The surface we are looking at is mostly helical, with hydrophobic side chains exposed along the helices and an acidic loop beside them. It belongs to a DUF982 domain-containing protein from the Rhizobium/Agrobacterium group, and the binder covering it is a nanobody.

Here is the target: MQTVGIVDWHRSEDFVPVVLVVSGDEEHRLVRSLSDVADALMVAWPTDDGEEYIAAVKACVDAIQGNIPAKVARAAFIRAAEEAGIPVIEVVH

And here is the starting nanobody: QVQLVESGGGLVQAGGSLRLSCAASGLADYLNTMAWFRRAPGKEREFVAAIKVPEGSTYYADSVKGRFTISRDHAKNTVSLQMNSLRPEDTAVYYCAADFVRRPRTTFRESDFAYWGQGTRVTVSA

Predicted complex (target, then binder):
């Protein structure tokens, strides 16, 4: 079985950035890495107990451990942000 | 990688005391909840105690309340279980468990925890 290579969870080049619109539309949080995802979800997330939030936390930890691709955790993170009512801007290109 | 390693188990006489420790590594700064569960011979794993890491709130099963104390050492990312007034029915393998999900709750089920140590054996003799 081929495992997905371990991604350096602090490096941004393996992660397509997303921007969260926070604090009443006046503030943006740039998320460029699994480390940024972890900080957002596990330190200061505005909601709890949501299904998408729970899934995103698990996906983030799994991705950091190298068990799933970072892009899977990123997708889960975006769904968690949508569940929490946080607008998301995907950085293109 | 996330690892939980228990220590401090052993043989002790009823009425005695024992202190268990659980060292967490890998993403320790992101832990939300750490807990102790135990499995007595022939029984299912049951909740013993939990601590919510950010605020330090503690929770205990009724069977151990007043006898056991859970605490955390922030500097070493270690959670301890001080077990006093031990009884033969406290004999079990004690497991450390951890979860990263932030949620409000006052009851803790085995299914709520994604990460587990291998356990440390505690035997309380009459």
């Amino acid at each position: 079985m081929q495992t997905v290579g371990i991604v350096d969870w602090h490096r941004s080049e393996d992660f397509v950035p997303v921007v969260l619109v926070v604090s009443g539309d006046e503030e943006h949080r740039l998320v460029r890495s699994l480390s940024d995802v972890a900080d957002a979800l596990m330190v200061a997330w505005p909601t709890d107990d949501g299904e998408e939030y729970i899934a995103a936390v698990k996906a983030c930890v799994d991705a950091i451990q190298g068990n799933i691709p970072a892009k899977v955790a990123r997708a889960a993170f975006i769904r968690a942000a949508e569940e929490a009512g946080i607008p998301v801007i995907e950085v293109v290109h | 990688q996330v690892q939980l390693v228990e220590s401090g188990g052993g043989l002790v006489q009823a009425g005695g005391s024992l202190r268990l420790s659980c060292a967490a590594s890998g993403l320790a700064d992101y832990l939300n909840t750490m807990a102790w569960f135990r499995r007595a011979p022939g029984k299912e794993r049951e909740f013993v105690a939990a601590i919510k890491v950010p605020e330090g709130s503690t929770y205990y099963a009724d069977s151990v309340k007043g006898r056991f104390t859970i605490s955390r050492d922030h500097a070493k990312n270690t959670v301890s279980l001080q077990m006093n007034s031990l009884r033969p029915e406290d004999t079990a393998v004690y497991y450390c468990a951890a979860d990263f999900v932030r949620r409000p709750r006052t009851t803790f089920r085995e299914s709520d925890f994604a990460y587990w140590g291998q356990g440390t054996r505690v035997t309380v003799s009459a």

Every structure and every change in binding we discuss is computed, not measured. Numbering runs sequentially along each chain, not by an antibody scheme. Mutations are always in the binder and are made on the working design, the best one so far.

At the start, the binder's CDR1 loop lays Y30 against target W9, A38, M42 and V43, with a hydrogen bond to D39. From CDR3, F100 and V101 rest on the helical surface, while R102 and P104 reach the loop.

## Design 1

The binder with Y30F, F100I and R102I is predicted to underperform the working design. It gives up the hydroxyl that bonds to target D39, the ring on M42 and V61, and the arginine that bonds to the W45 backbone. Any of these losses could matter, but the new pose is too uncertain to tell.

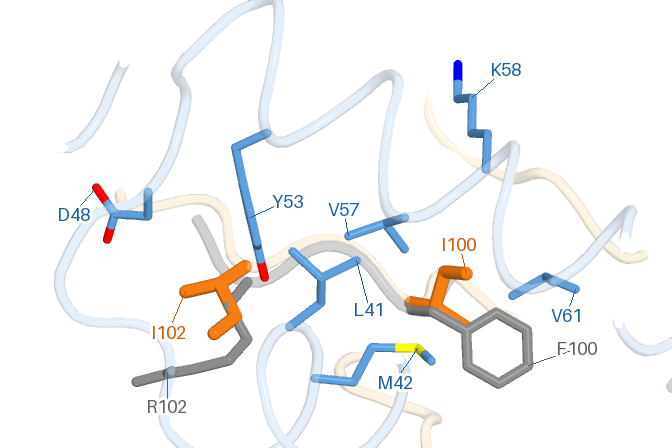
R102I and F100I overlaid on the earlier pose, with old side chains gray, new ones orange, and target residues, including M42, Y53 and V61, blue. Each close-up shows one of several predicted models, with close polar atoms joined by dashes; the description keeps to bonds found in a majority of the models.

## Design 2

Following V101I, R102K and P104R, predicted binding is essentially unaltered. Position 101 stays hydrophobic, and a positive charge replaces the proline beside target D48 and D49. That sounds complementary, but no reliable pose emerges, and we keep the starting sequence.

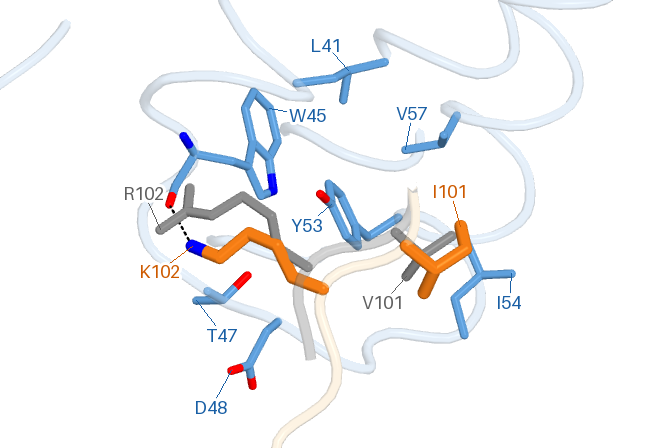
R102K and V101I near target W45, Y53, I54 and V57.

## Design 3

Together, F100L, R103K and Y115E are unfavorable for predicted binding. Leucine replaces the ring on target M42 and V61, while glutamate puts a negative charge where tyrosine grazed D62. Repulsion is possible, though the new contacts are unresolved.

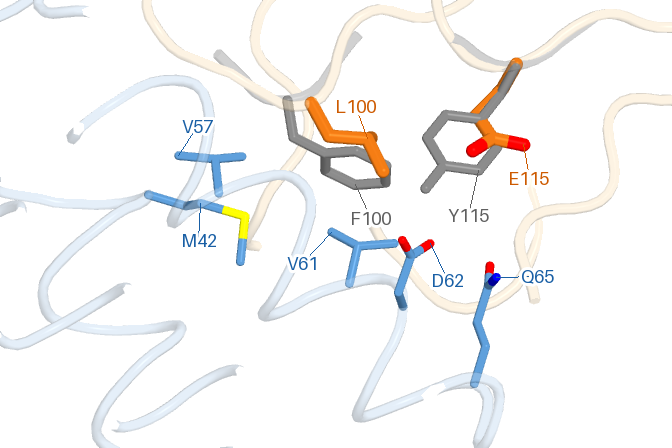
F100L and Y115E overlaid on the earlier pose, near target M42, V61 and D62.

## Design 4

Carrying L27V, F100Y and R102F, the binder is expected to bind worse than the working design. The leucine against target W9, V61 and I64 is shortened, a hydroxyl is added near M42, and phenylalanine cannot make arginine's side-chain hydrogen bond. Without a dependable pose, these remain suspects.

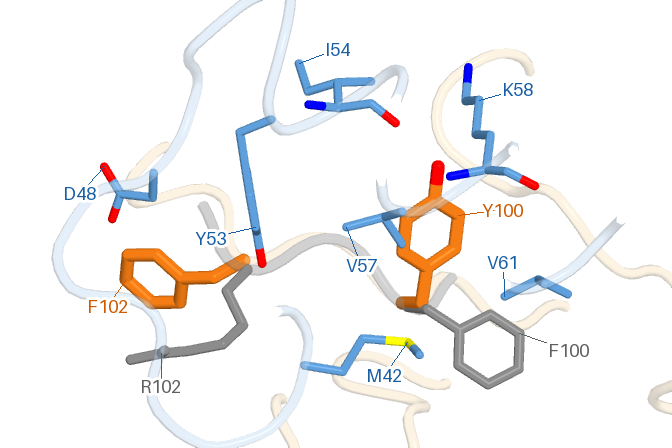
F100Y and R102F overlaid on the earlier pose, near target M42, Y53 and V61.

## Design 5

The R102K variant shows roughly unchanged binding in the prediction. Lysine keeps the hydrogen bond from its own backbone to target Y53, but loses arginine's packing there and its bond to the W45 backbone. Those side-chain contacts seem dispensable here. The working design keeps arginine.

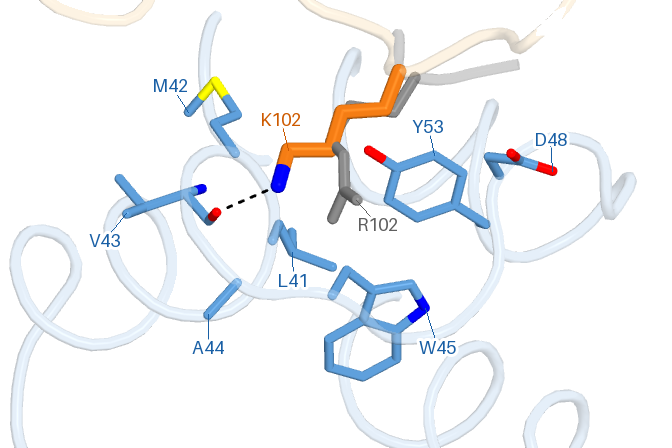
R102K with target W45, D48 and Y53.

## Design 6

Introduced together, Y30R, F100I and P104L are a predicted setback for binding. The aromatic rings touching target M42 both go, as does the proline against D48 and D49. Poorer packing is plausible, but this variant cannot be placed with confidence.

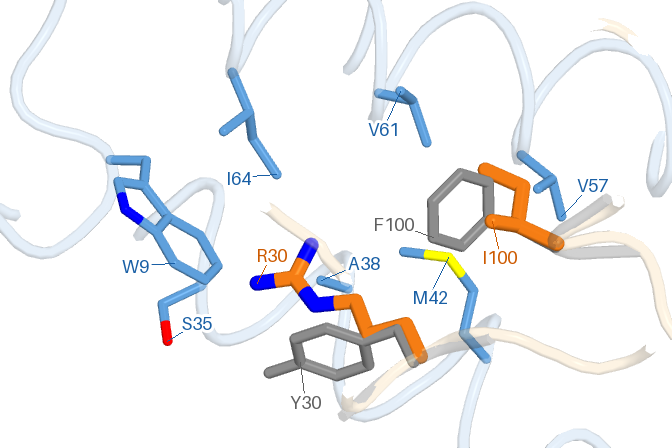
Y30R and F100I overlaid on the earlier pose, near target W9, M42 and V61.

## Design 7

The binder with Y30H, V101F and R103N underperforms the working design in the prediction. Histidine offers less hydrophobic surface around target W9 and M42, and phenylalanine may crowd valine's site on Y53, I54 and V57. Both ideas rest on the old contacts, since the new ones are uncertain.

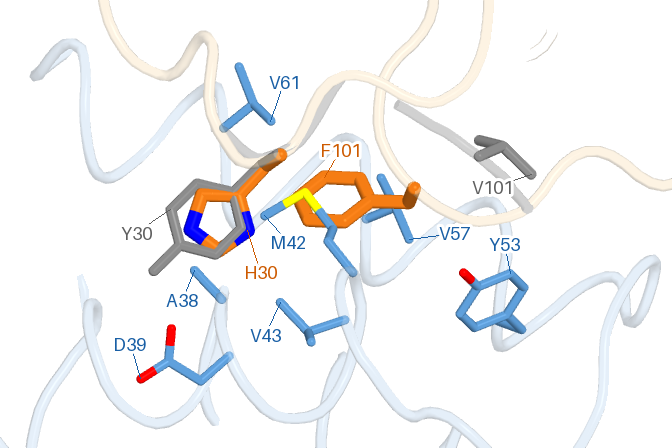
V101F and Y30H overlaid on the earlier pose, near target D39, M42, Y53 and V57.

## Design 8

Following R103K alone, predicted binding is reduced. This CDR3 arginine only brushes target D48, D49 and I54, and lysine preserves its charge. With no trustworthy pose for the variant, the contacts do not explain the loss.

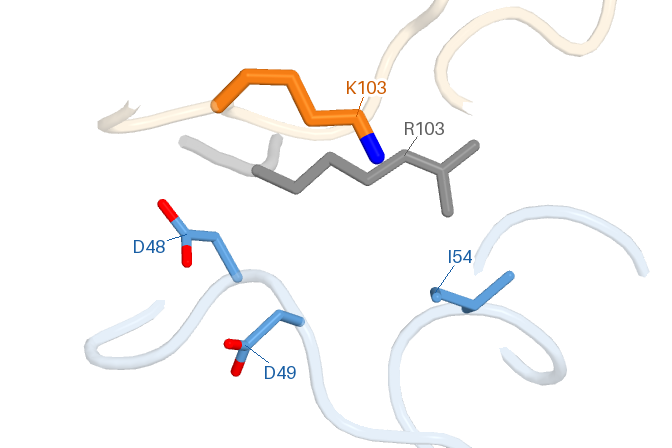
R103K beside target D48, D49 and I54.

## Design 9

The combination of F100A, R102Y and R103N is unfavorable for modelled binding. Alanine removes most of the side chain covering target M42 and V61, and CDR3 loses positive charge near the acidic loop. Either could hurt, although the pose is unsettled.

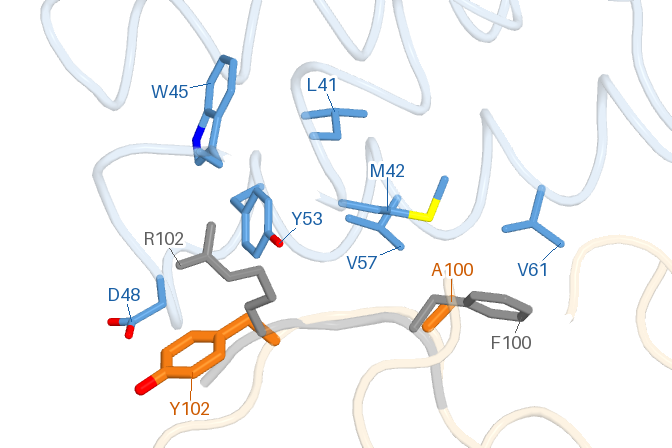
R102Y and F100A overlaid on the earlier pose, near target M42, W45 and Y53.

## Design 10

Carrying P54R, V101I and P104K, the binder is predicted to bind far better than the working design. In CDR2, proline made no lasting contact, whereas R54 hydrogen-bonds to the backbone of target M42 and lies against V43. I101 keeps valine's partners, target Y53, I54 and V57. K104 only skims P46 and D48, where proline had rested on D48 and D49.

Elsewhere, binder N32 and R102 gain hydrogen bonds to the backbones of target M42 and V43, respectively. Securing this end of the helix may explain the gain, though no single mutation is isolated. All three are carried forward.

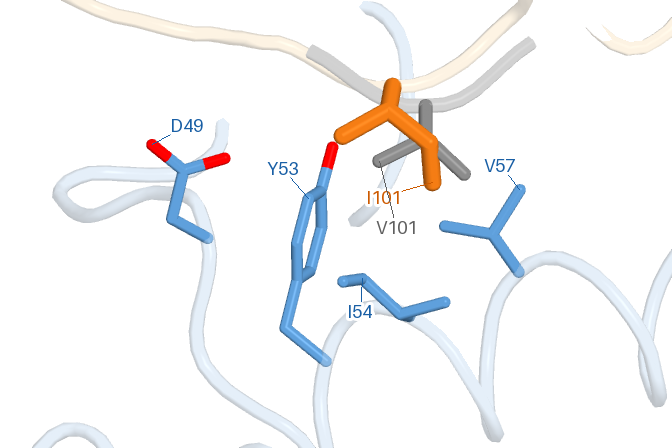
V101I with target Y53, I54 and V57.

## Design 11

The variant with V53L, F100H and R102K shows improved predicted binding. Binder position 53 makes no stable contact before or after. H100 stays on target M42 but gives up V57 and V61, and K102 keeps arginine's contacts with W45 and Y53 while losing the bond to V43. These thinner contacts do not account for the gain. All three mutations join the working design.

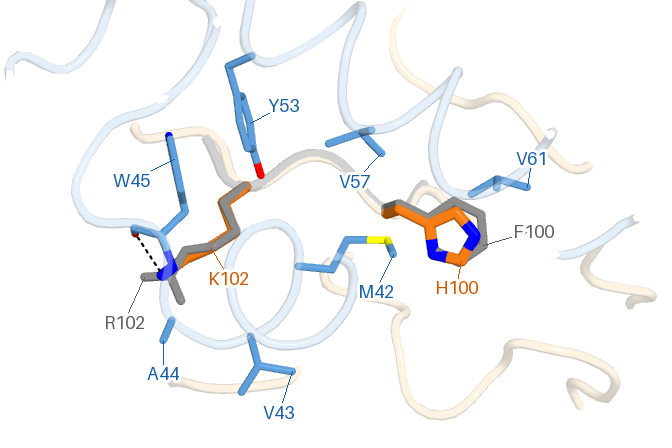
R102K and F100H near target M42, W45, Y53 and V57.

## Design 12

Introduced into this binder, R54Y, K102L and Y115L are a large setback for predicted binding. Y54 loses the bond to the target's M42 backbone and hardly reaches V43. L102 still lies against W45 but cannot donate a side-chain hydrogen bond, and L115 loses a glancing contact with V61. The missing bonds to the target backbone are a likely cause.

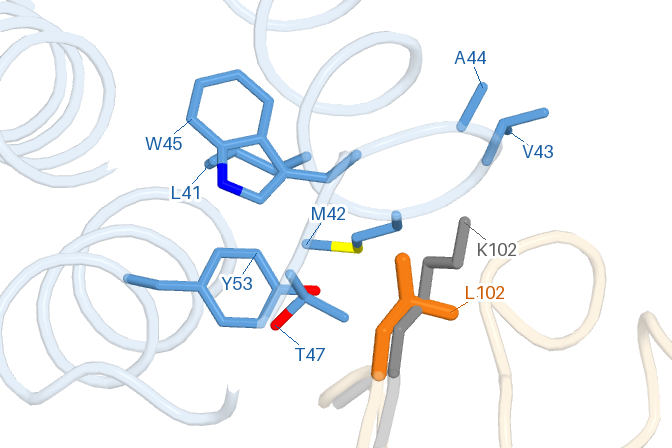
K102L with target V43, W45 and Y53.

## Design 13

The binder with Y30S, N32D and I101L is predicted to fall far short of the working design. Serine is too small to reproduce tyrosine's packing around target W9 and M42. Aspartate lacks the amide that donates to the M42 backbone, and leucine reshapes the side chain on Y53, I54 and V57. The pose is unreliable, and we cannot separate these effects.

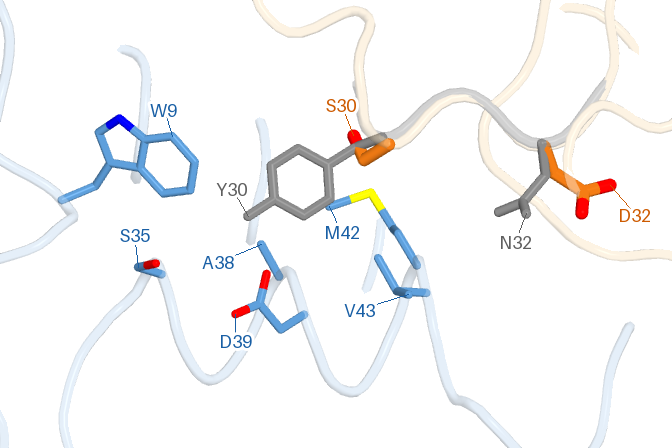
Y30S and N32D overlaid on the earlier pose, near target W9, D39 and M42.

## Design 14

Following D29E, computed binding is about the same. Neither acid at this CDR1 position holds a contact with the target, which probably explains the indifference. We keep aspartate.

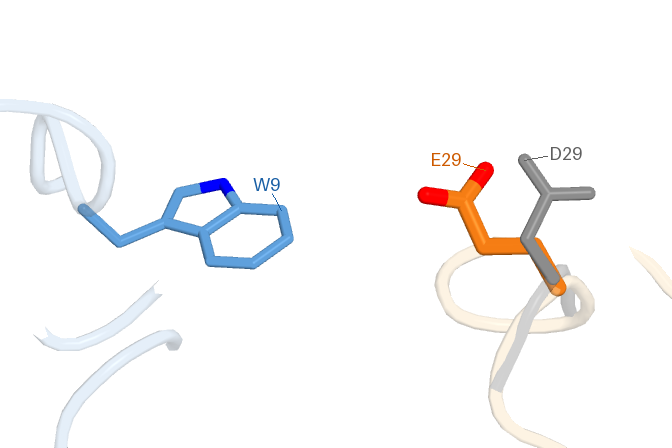
D29E with target W9.

## Design 15

A114D is favorable for predicted binding. Alanine at this CDR3 position made no persistent contact, but aspartate forms a salt bridge with target K58. The binder's backbone also gains hydrogen bonds, from K102 to the backbone of target D48 and from K104 and R105 to D49. The charge pair may help seat CDR3 against the acidic loop. D114 enters the working design.

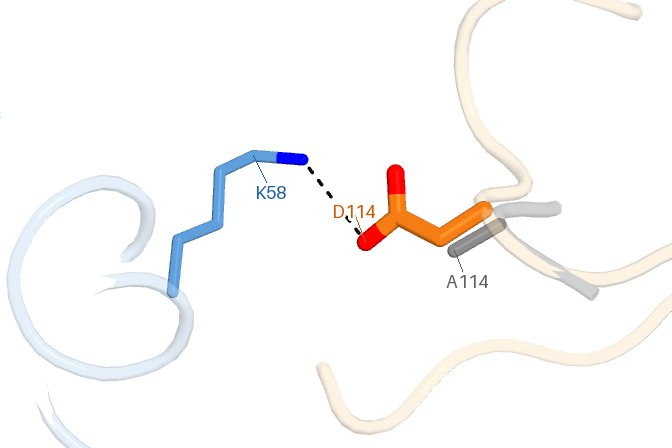
A114D with target K58.

## Design 16

Carrying R54W, the binder is expected to bind far worse than the working design. Tryptophan loses arginine's hold on target M42 and V43. The CDR3 backbone bonds to D48 and D49 also disappear, although binder R103 gains a salt bridge with D49. This single mutation suggests that R54 supports the interface well beyond its own contacts.

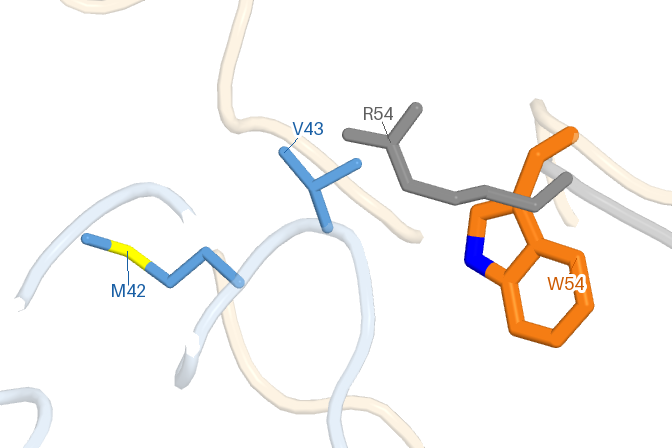
R54W with target M42 and V43.

## Design 17

The L27V variant shows greatly reduced binding in the prediction. Leucine rests on target W9, whereas valine sits against V61, I64 and Q65. Binder H100 leaves target V57, and K102 loses its bonds to the V43 and D48 backbones. New contacts appear, including a bond from binder Q1 to target D62, but apparently do not compensate. The shorter, branched side chain may shift how the nanobody sits.

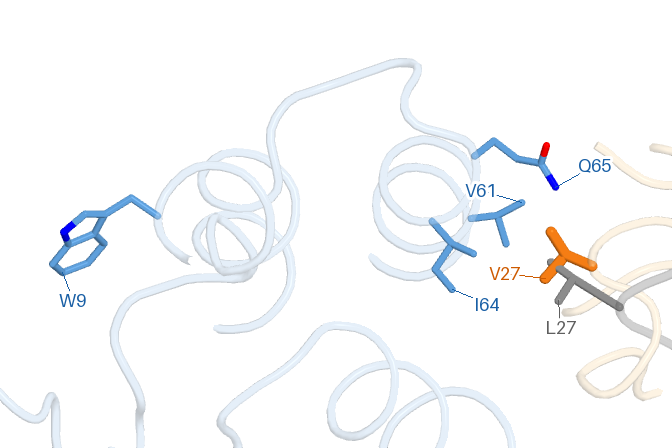
L27V among target W9, V61, I64 and Q65.

## Design 18

Introduced into this binder, D114N is a setback for predicted binding. Asparagine has nearly the shape of aspartate but no charge, and the salt bridge to target K58 vanishes with no stable contact in its place. That points to the charge as the useful feature, and aspartate stays.

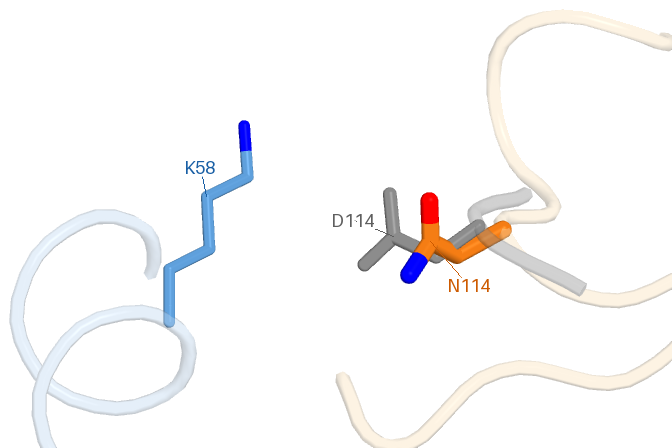
D114N with target K58.

## What this target asks for

The best overall is design 15, which carries V53L, P54R, F100H, V101I, R102K, P104K and A114D. Its interface is modelled with confidence, and it is predicted to bind far better than the starting nanobody.

Here is its sequence: QVQLVESGGGLVQAGGSLRLSCAASGLADYLNTMAWFRRAPGKEREFVAAIKLREGSTYYADSVKGRFTISRDHAKNTVSLQMNSLRPEDTAVYYCAADHIKRKRTTFRESDFDYWGQGTRVTVSA

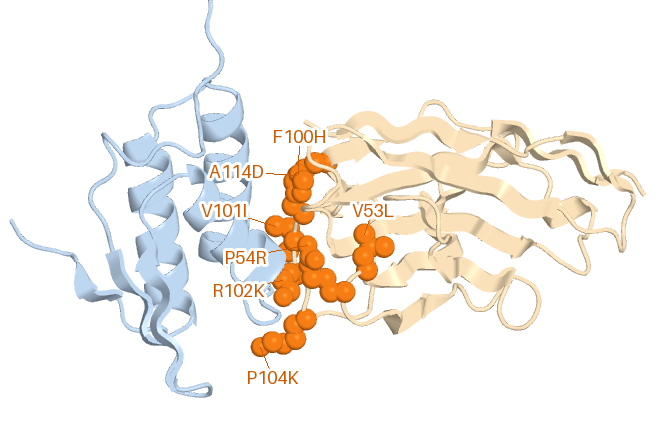
The final complex, with the target pale blue, the binder pale orange, and side chains that differ from the start as orange spheres.

So what do the predictions favor? First, they favor hydrogen-bond donors facing the target backbone from M42 to W45, supplied by binder N32, R54 and a lysine or arginine at 102. Second, they favor well-fitted packing: binder L27 on target W9, Y30 across W9, M42 and V43, and a branched aliphatic residue such as I101 on Y53, I54 and V57. Histidine or phenylalanine at binder position 100 covers target M42. Third, they favor a negative charge at binder position 114, opposite target K58, with the CDR3 backbone bonded to D48 and D49.

The clearest things to avoid are tryptophan at binder position 54, valine at 27 and a neutral residue at 114, along with lysine at 103, tested in the starting design. Replacing Y30 or making position 102 hydrophobic also accompanies weaker predicted binding, though that evidence comes only from combined mutations.